Designing a minibinder against a Planctomycetia plasmid stabilization protein

Target, a plasmid stabilization system protein from Planctomycetia (possibly a single domain of it): MKARLTAHTESDLLRAIDWFDRLSLGLGDKFEAEFYLALERVKVNPESFAPDHTGYRPCRLKRFTAVLYFRIDASDVVVVGLFTSGENERGLQNRR

Starting binder, 86 residues: QPSYFSELILIFILDLLQFYDNNPELREGSGLSFKEVLEIAQEVVSDYGDEIRKLADDDDDADAFWQVYDPQQEEFEKKLEEKANQ

Folding the sequences together gives this model.
């Protein structure tokens, strides 16, 4: 399936990359790589990720305590958010 | 070049610090300096060294990573509260 990121997700991703890079140069690149590896897992079998209480489908990243949230929109995967450690995913309800 | 084990240690420390930064209730009530918070995060992660080494050696299952992380966050919260009461 094709995948796209909402503007909110792009902002979430840039913020996370910046956080990791400020504390260890090169770690932001590894975070970004894990994000896109997770997205590839979603694109292969998006239905295997059950919706949670947000109504969106979570996919956990490996190595980092971050979760991407997506919906299936006809033939597309739409990533609506990316939440890192301690962030409140309940704000997703306003991102429809 | 740090080993994968050493990289996971750093990532767990950074995950705890990010958790702290994202939770103003923890920051505003503590009176702790950043150095004190960092030291507590390092202490907590060191308590899980055996579990983290196993993650480094084993399969890259995201669920396994999160099973090791969650109790570290709980211990971190406890130690922050203990330090704030000193």
């Amino acid at each position: 399936m094709k995948a796209r990121l909402t503007a909110h997700t792009e902002s979430d991703l840039l913020r996370a990359i910046d956080w990791f890079d400020r504390l260890s140069l090169g770690l932001g690149d590894k975070f970004e790589a894990e994000f896109y590896l997770a997205l590839e897992r979603v694109k292969v079998n998006p239905e295997s990720f059950a919706p949670d209480h947000t109504g969106y489908r979570p996919c956990r990243l490996k190595r980092f305590t971050a979760v991407l949230y997506f919906r299936i929109d006809a033939s597309d995967v739409v990533v609506v958010g990316l939440f890192t450690s301690g962030e409140n995913e309940r704000g997703l309800q306003n991102r429809r | 070049q740090p080993s994968y084990f050493s990289e996971l240690i750093l990532i767990f420390i950074l995950d705890l610090l990010q958790f702290y930064d994202n939770n103003p209730e923890l920051r505003e009530g503590s009176g702790l300096s950043f150095k004190e918070v960092l030291e507590i995060a390092q202490e907590v992660v060191s308590d899980y060294g055996d579990e983290i080494r196993k993650l480094a050696d084993d399969d890259d299952d995201a669920d396994a990573f999160w099973q090791v992380y969650d109790p570290q966050q709980e211990e971190f919260e406890k130690k922050l509260e203990e330090k704030a009461n000193q």

The site combined a largely hydrophobic helical patch on the target (Trp19, Phe20, Leu23 and Leu27, edged by Lys30), a stretch from Arg60 to Val67 rich in positive charge, and a loop around Ser85. Binder helix 1 ran across the patch toward that loop, while helix 4 lay against the charged stretch. All structures and outcomes here were computed, with a predicted interface score standing in for any assay.

Each candidate carried two substitutions in the binder and was compared with the parent, the best design up to that point.

1. The first candidate combined p.Leu10Val and p.Leu17Thr in helix 1, where the leucines had rested on target Leu27 and Trp19, respectively. It was inferior by the score, and no reliable binding pose emerged. Both replacements are shorter and beta-branched, so they may have reached the patch poorly or weakened the helix.

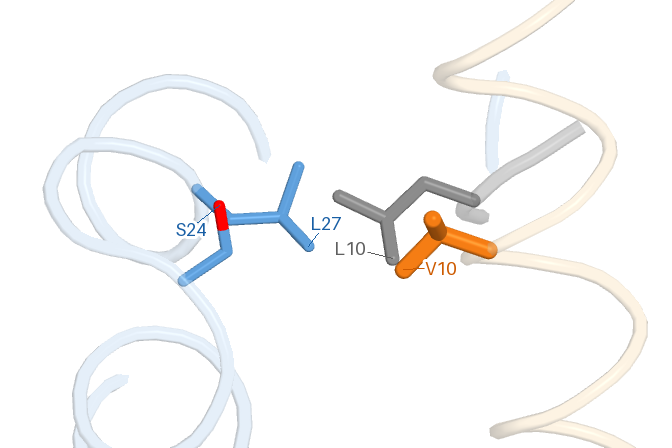
The p.Leu10Val substitution near target Ser24 and Leu27, with the old side chain gray, the new one orange and target residues blue. These views use one predicted model apiece and draw its polar contacts as dashes; the discussion ignores those that don't recur across predictions.

2. Next came p.Glu7Lys and p.Asp21Gly, also in helix 1. Glu7 had formed a salt bridge with target Lys30, whereas Asp21 only grazed target Trp19. The score ranked this candidate inferior, and its placement was uncertain. Lysine would face a like charge and glycine tends to loosen helices, so either could have been responsible.

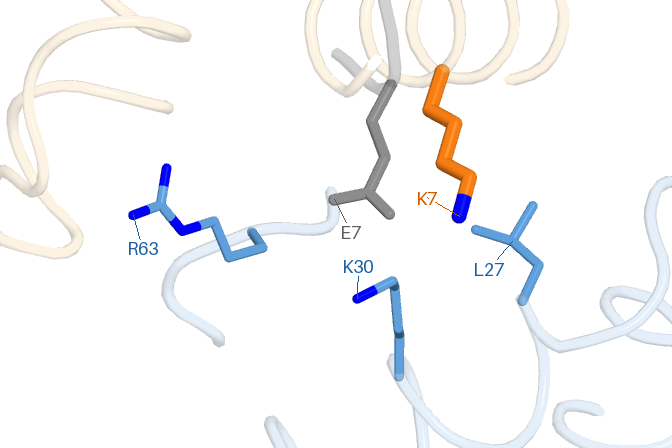
Close-up of p.Glu7Lys with target Leu27, Lys30 and Arg63.

3. This candidate paired p.Phe19Leu in helix 1 with p.Tyr69Glu in helix 4. Binder Phe19 had covered target Ser85 and Gly86, while Tyr69 lay on target Thr65 and hydrogen-bonded to Ser85. The result was inferior by the score, with no dependable pose. Removing two rings may have left too little flat surface against these small target residues.

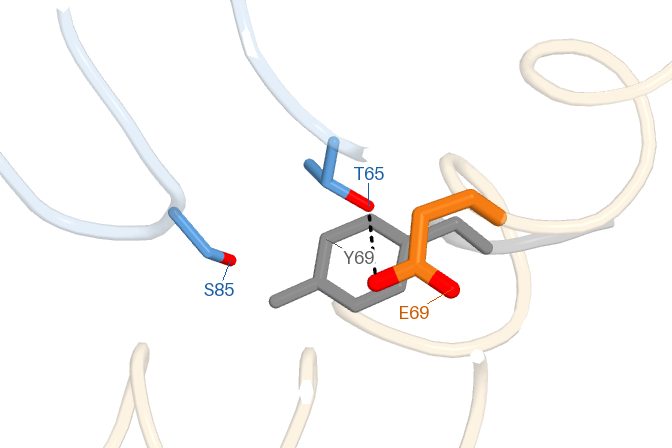
Position 69 in p.Tyr69Glu, beside target Thr65 and Ser85.

4. The substitutions p.Leu14Ile and p.Asp63His altered a helix 1 leucine touching target Phe20 and Leu23, and a helix 4 aspartate paired with target Arg60. By the score, the candidate proved inferior. The model could not place it confidently. Histidine lacks the negative charge for that salt bridge, and isoleucine's branch near the backbone may have fitted awkwardly.

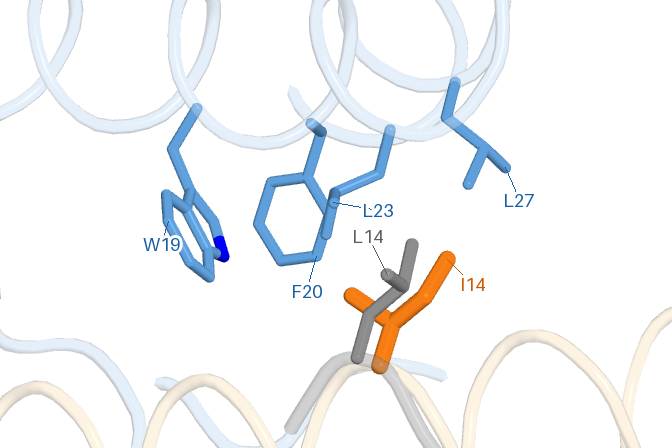
The p.Leu14Ile site among target Trp19, Phe20, Leu23 and Leu27.

5. Here p.Asp60Tyr accompanied p.Phe65Glu. The backbone of binder Asp60, in a loop, had hydrogen-bonded to target Lys62, and binder Phe65, in helix 4, had packed against target Arg63, Phe64 and Thr65. This pair was far inferior by the score and yielded no trustworthy pose. Replacing a well-packed ring with a carboxylate was a plausible cause, although the loop also lost an acid near positive target residues.

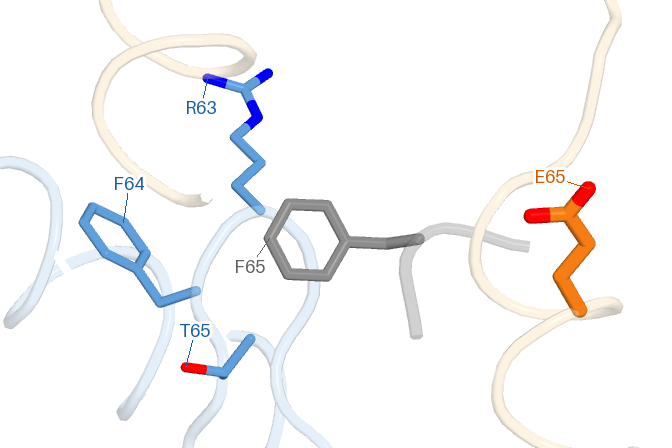
The p.Phe65Glu variant overlaid on the parent's pose, with target Arg63, Phe64 and Thr65.

6. In p.Leu10Tyr and p.Tyr69Phe, the residues replaced were the leucine on target Leu27 and the tyrosine contacting target Thr65 and Ser85. An inferior score followed, without a settled pose. Phenylalanine cannot make the side-chain hydrogen bond to Ser85, and tyrosine may have been too bulky at position 10; the two effects could not be separated.

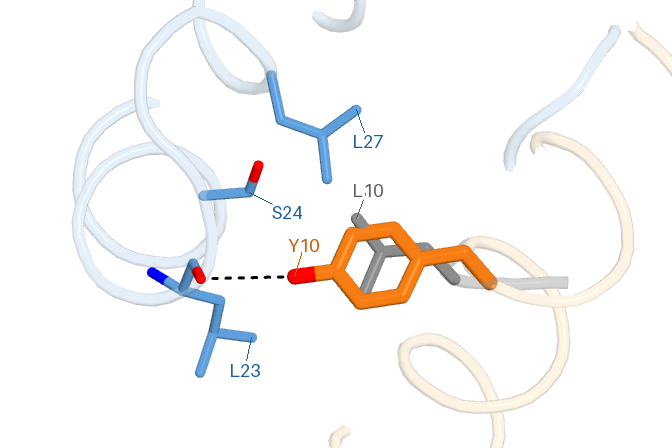
Close-up of p.Leu10Tyr against target Leu23, Ser24 and Leu27.

7. The next pair was p.Asp15Glu and p.Tyr69His. Asp15, in helix 1, had hydrogen-bonded to the side chain and backbone of target Thr65 and, through its own backbone, to target Ser85; Tyr69 touched the same two residues. The candidate was superior by the score and became the parent. Glu15 kept those bonds and added packing on target Phe20 and Phe64. His69 preserved the tyrosine's contacts, and binder Asn22 gained one with target Glu87. Glutamate's extra methylene may have supplied useful reach, though neither substitution was tested alone.

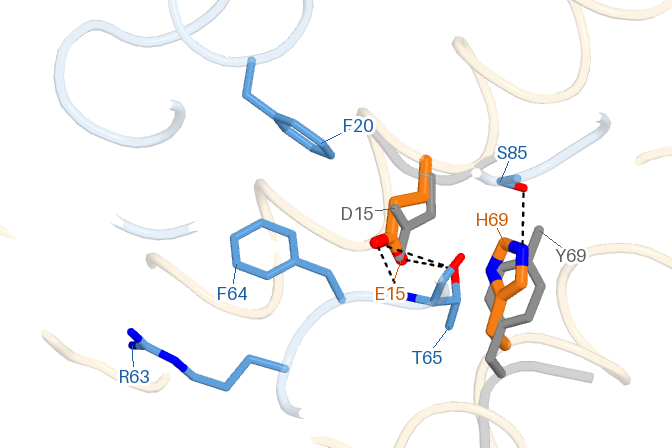
The p.Asp15Glu and p.Tyr69His substitutions with target Phe20, Phe64, Thr65 and Ser85.

8. On this parent, p.Leu17Ser was joined by p.Asp60Phe. Leu17 had lain against target Trp19, and binder Asp60 now only brushed target Lys62. The score judged the candidate far inferior, and no convincing pose was found. Serine offers little surface to an indole ring, while phenylalanine placed a hydrophobic group in a probably exposed loop.

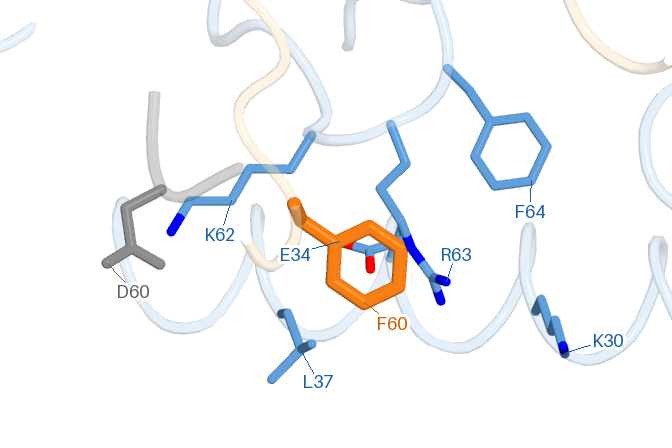
The p.Asp60Phe variant superimposed on the parent's pose, near target Lys62, Arg63 and Phe64.

9. Two helix 1 residues changed in p.Ile11Phe and p.Leu17Ile: Ile11 had touched target Leu27 and Phe64, and Leu17 target Trp19. The outcome was far inferior by the score. The binder shifted, with Phe11 meeting target Phe20 and Phe64 and Ile17 making no consistent contact. Binder Tyr4 and Glu7 lost interactions with target Arg63 and Lys30, despite new contacts from binder Asp59 and Trp66. The larger ring may have displaced helix 1, and isoleucine apparently could not match leucine's reach.

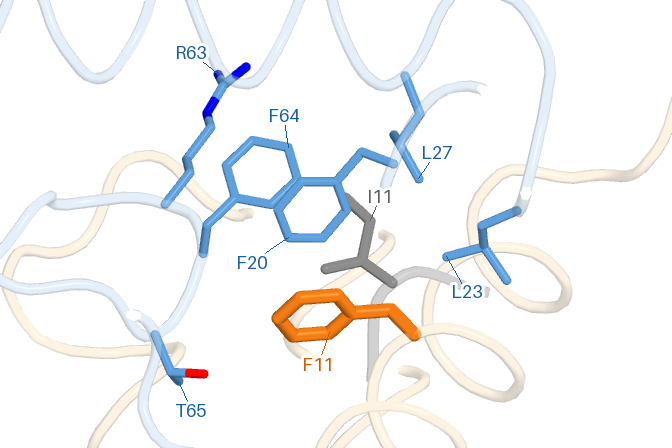
Close-up of p.Ile11Phe with target Phe20, Leu27 and Phe64.

10. This candidate carried p.Glu15Asp and p.Phe65Arg. Glu15 had contacted target Phe20, Phe64, Thr65 and Ser85, and binder Phe65 had leaned on target Arg63. It scored as far inferior and had no reliable pose. Since aspartate at position 15 had supported a pose in the starting design, suspicion fell mainly on the new arginine, which would face a like charge.

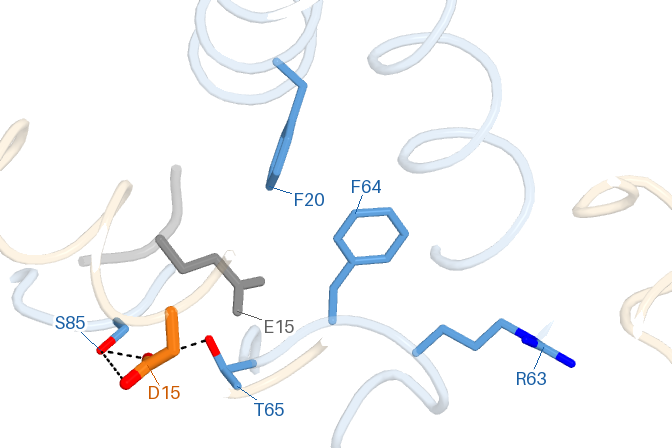
The p.Glu15Asp substitution beside target Phe20, Phe64, Thr65 and Ser85.

11. Both p.Leu14Ala and p.Trp66Tyr reduced side-chain size. Leu14 had packed on target Phe20 and Leu23, and Trp66, in helix 4, on target Arg60, Thr65, Ala66 and Val67. By the score this candidate was far superior, and it became the parent. Ala14 still touched Phe20, while Tyr66 stayed on Arg60 and Thr65 and hydrogen-bonded to the backbone of target Leu61 and Phe64. Binder Leu10, Leu17 and Gln18 gained contacts with target Ser24, Leu23 and Phe20, respectively, although Ile11 and Glu15 lost some. Alanine may have let helix 1 settle closer while the tyrosine hydroxyl anchored helix 4, but their shares of the gain were unknown.

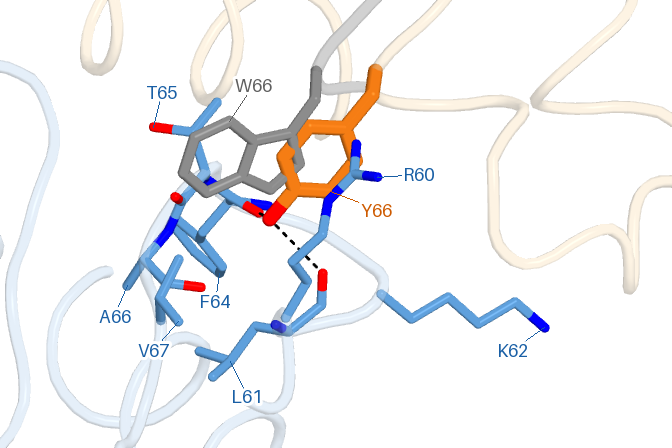
Close-up of p.Trp66Tyr with target Arg60, Leu61, Phe64 and Thr65.

12. The substitutions p.Glu7Gln and p.Leu10Gln replaced an acid bridging target Lys30 and Arg63 and a leucine resting on target Ser24 and Leu27. The score placed the candidate far below the parent. Gln7 hydrogen-bonded to Lys30 but could form neither salt bridge, and Gln10 scarcely reached the target. Binder Tyr66 also lost its bond to target Leu61, although binder Asp59 paired with Arg63. Neutral amides were probably poor stand-ins for charge and hydrophobic packing.

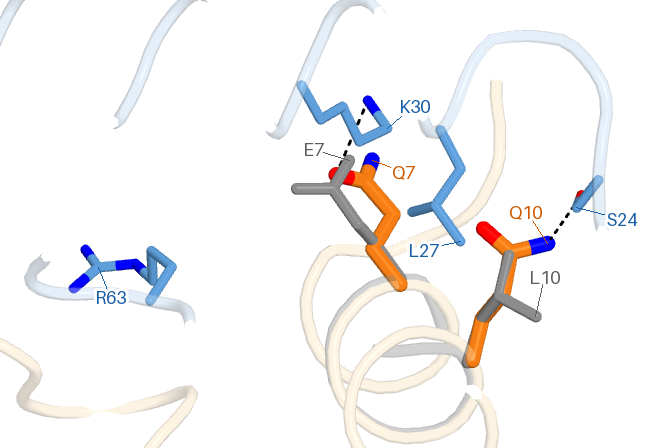
The p.Glu7Gln and p.Leu10Gln substitutions with target Ser24, Leu27, Lys30 and Arg63.

13. With p.Leu8Phe and p.Asp59Phe, two marginal positions changed: Leu8 in helix 1 had grazed target Arg63, and Asp59 in a loop had grazed target Lys62. The candidate was inferior by the score. Phe8 found no stable partner, but Phe59 packed on Lys62 and Arg63, and binder Glu15 and Phe19 gained contacts with target Ser85. These contacts did not explain the decline; losing an acid near positive residues was one possibility.

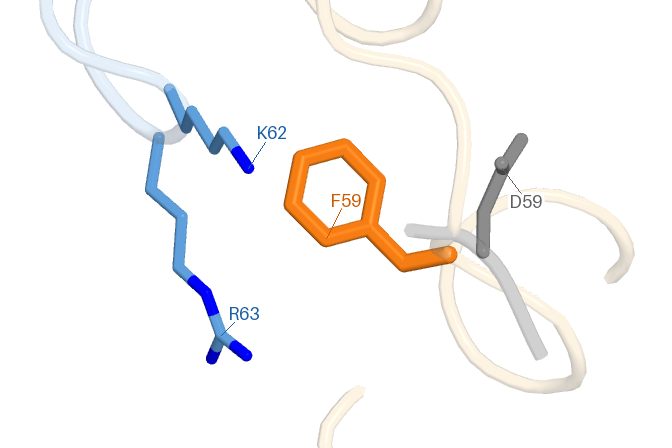
Position 59 in p.Asp59Phe, next to target Lys62 and Arg63.

14. Here p.Leu8Phe, again at the fringe of target Arg63, came with p.Phe65Asn, which removed the ring lying on target Arg63 and Phe64. A far inferior score resulted, and the pose was indeterminate. Asparagine probably could not replace that packing, though Phe8 may have added to the cost.

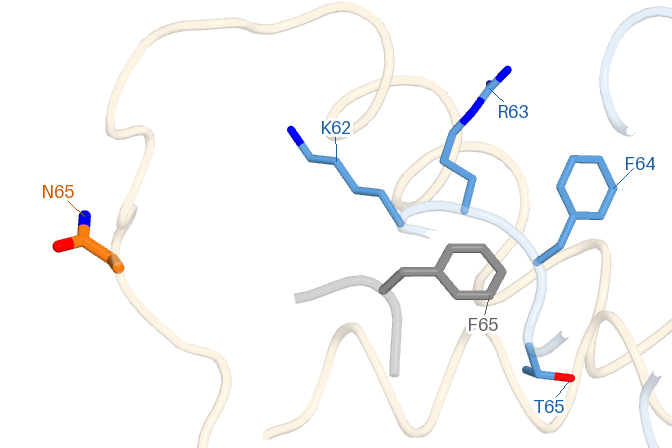
The p.Phe65Asn variant laid onto the parent's pose, with target Arg63, Phe64 and Thr65.

15. This candidate combined p.Tyr4Glu and p.Phe19Tyr in helix 1. Tyr4 had packed on target Arg63, and binder Phe19 on target Gly86. The score was essentially unchanged, and the parent was retained. Glu4 formed a salt bridge with Arg63, and Tyr19 covered both Ser85 and Gly86 of the target. However, binder Glu7 lost its own bridge to Arg63, and Tyr66 lost both bonds to the target backbone, so gains and losses may have cancelled.

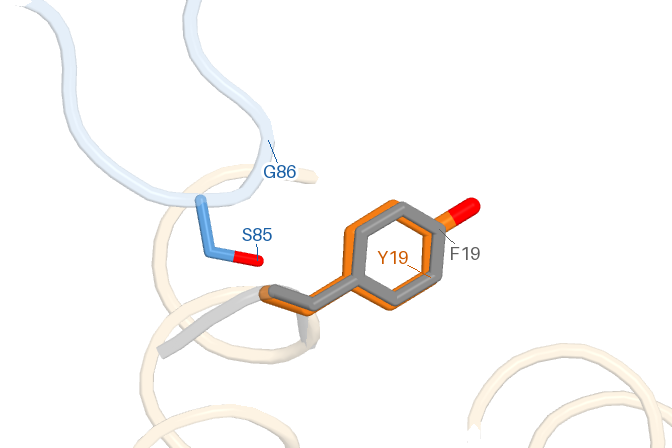
Close-up of p.Phe19Tyr over target Ser85 and Gly86.

16. In this candidate, p.Glu39Ala changed a helix 3 residue with no regular target contact, while p.Phe65Asn again removed the ring from target Arg63 and Phe64. It was inferior by the score. Ala39 stayed out of contact; Asn65 touched Arg63 and hydrogen-bonded to its backbone but no longer reached Phe64. Helix 1 gained some contacts and lost others. Because position 39 lay outside the interface, the missing ring was the likelier cause.

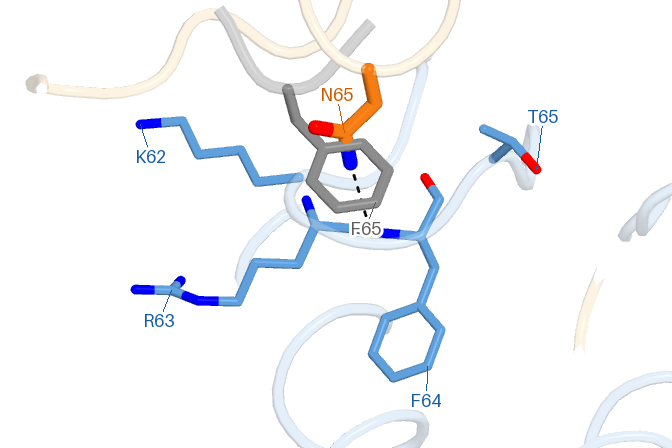
The p.Phe65Asn substitution beside target Lys62, Arg63 and Phe64.

17. The pair p.Tyr4Arg and p.Asp63Glu replaced the tyrosine on target Arg63 and the aspartate bridging target Arg60. The score marked it as inferior. Binder Glu63 kept the salt bridge, but Arg4 brought a positive charge close to target Arg63, and Tyr66 lost both bonds to the target backbone. Repulsion was a reasonable inference, since glutamate at position 4 had been tolerated.

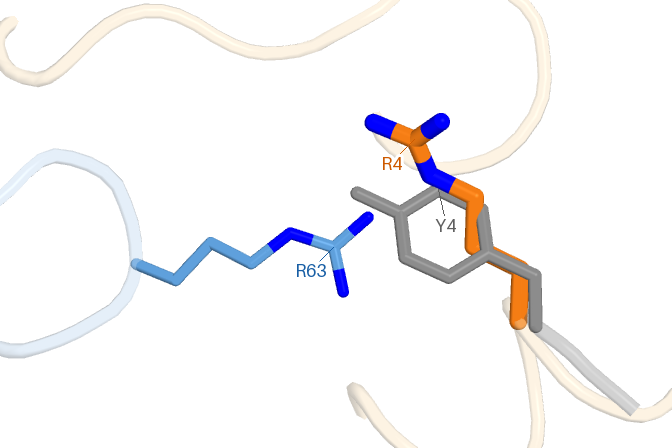
Close-up of p.Tyr4Arg facing target Arg63.

18. The substitutions p.Leu8Asp and p.Glu15Ala changed the leucine skimming target Arg63 and the glutamate that packed on target Phe64 and hydrogen-bonded to Thr65. This candidate was far inferior by the score, with no credible pose. Alanine cannot make those side-chain hydrogen bonds, which probably mattered, although aspartate may also have destabilized helix 1.

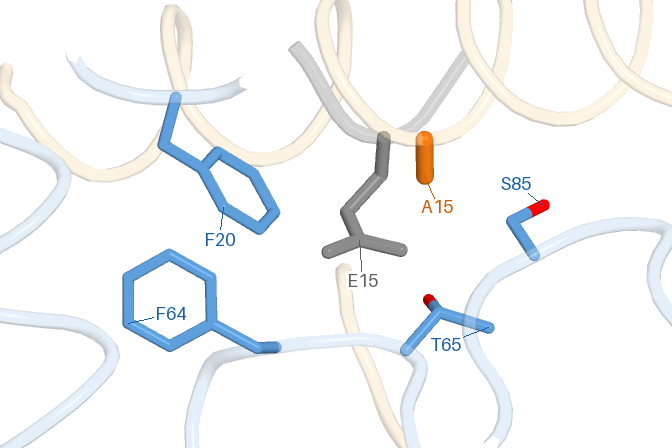
The p.Glu15Ala site with target Phe20, Phe64, Thr65 and Ser85.

The best design was candidate 11, carrying p.Leu14Ala, p.Asp15Glu, p.Trp66Tyr and p.Tyr69His. It was far superior to the starting binder by the score, and its interface was predicted with confidence.

Final binder: QPSYFSELILIFIAELLQFYDNNPELREGSGLSFKEVLEIAQEVVSDYGDEIRKLADDDDDADAFYQVHDPQQEEFEKKLEEKANQ

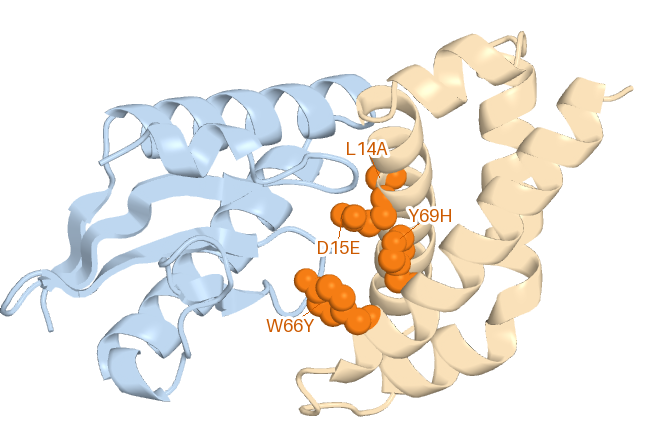
The final complex, with the target pale blue, the binder pale orange and side chains that differ from the start shown as orange spheres.

Because substitutions came in pairs, preferences at single positions remained inferences. Against the target's helical patch, the predictions favored leucines at binder positions 10 and 17, isoleucine at 11 and a small alanine at 14. At the center, they favored Glu15 bonding to target Thr65, Phe65 covering target Arg63 and Phe64, Tyr66 reaching the target backbone, and histidine at 69. Acids at binder positions 7 and 63 complemented target Lys30, Arg63 and Arg60. Binder Gln18, Asn22 and a ring at 19 met the target's Ser85 loop, though the first two were never varied.

The predictions disfavored positive charge facing target Lys30 or Arg63, polar or beta-branched replacements for binder Leu10 and Leu17, extra bulk at 11, aromatic residues in place of the loop aspartates 59 and 60, and loss of either the ring at 65 or the carboxylate at 15.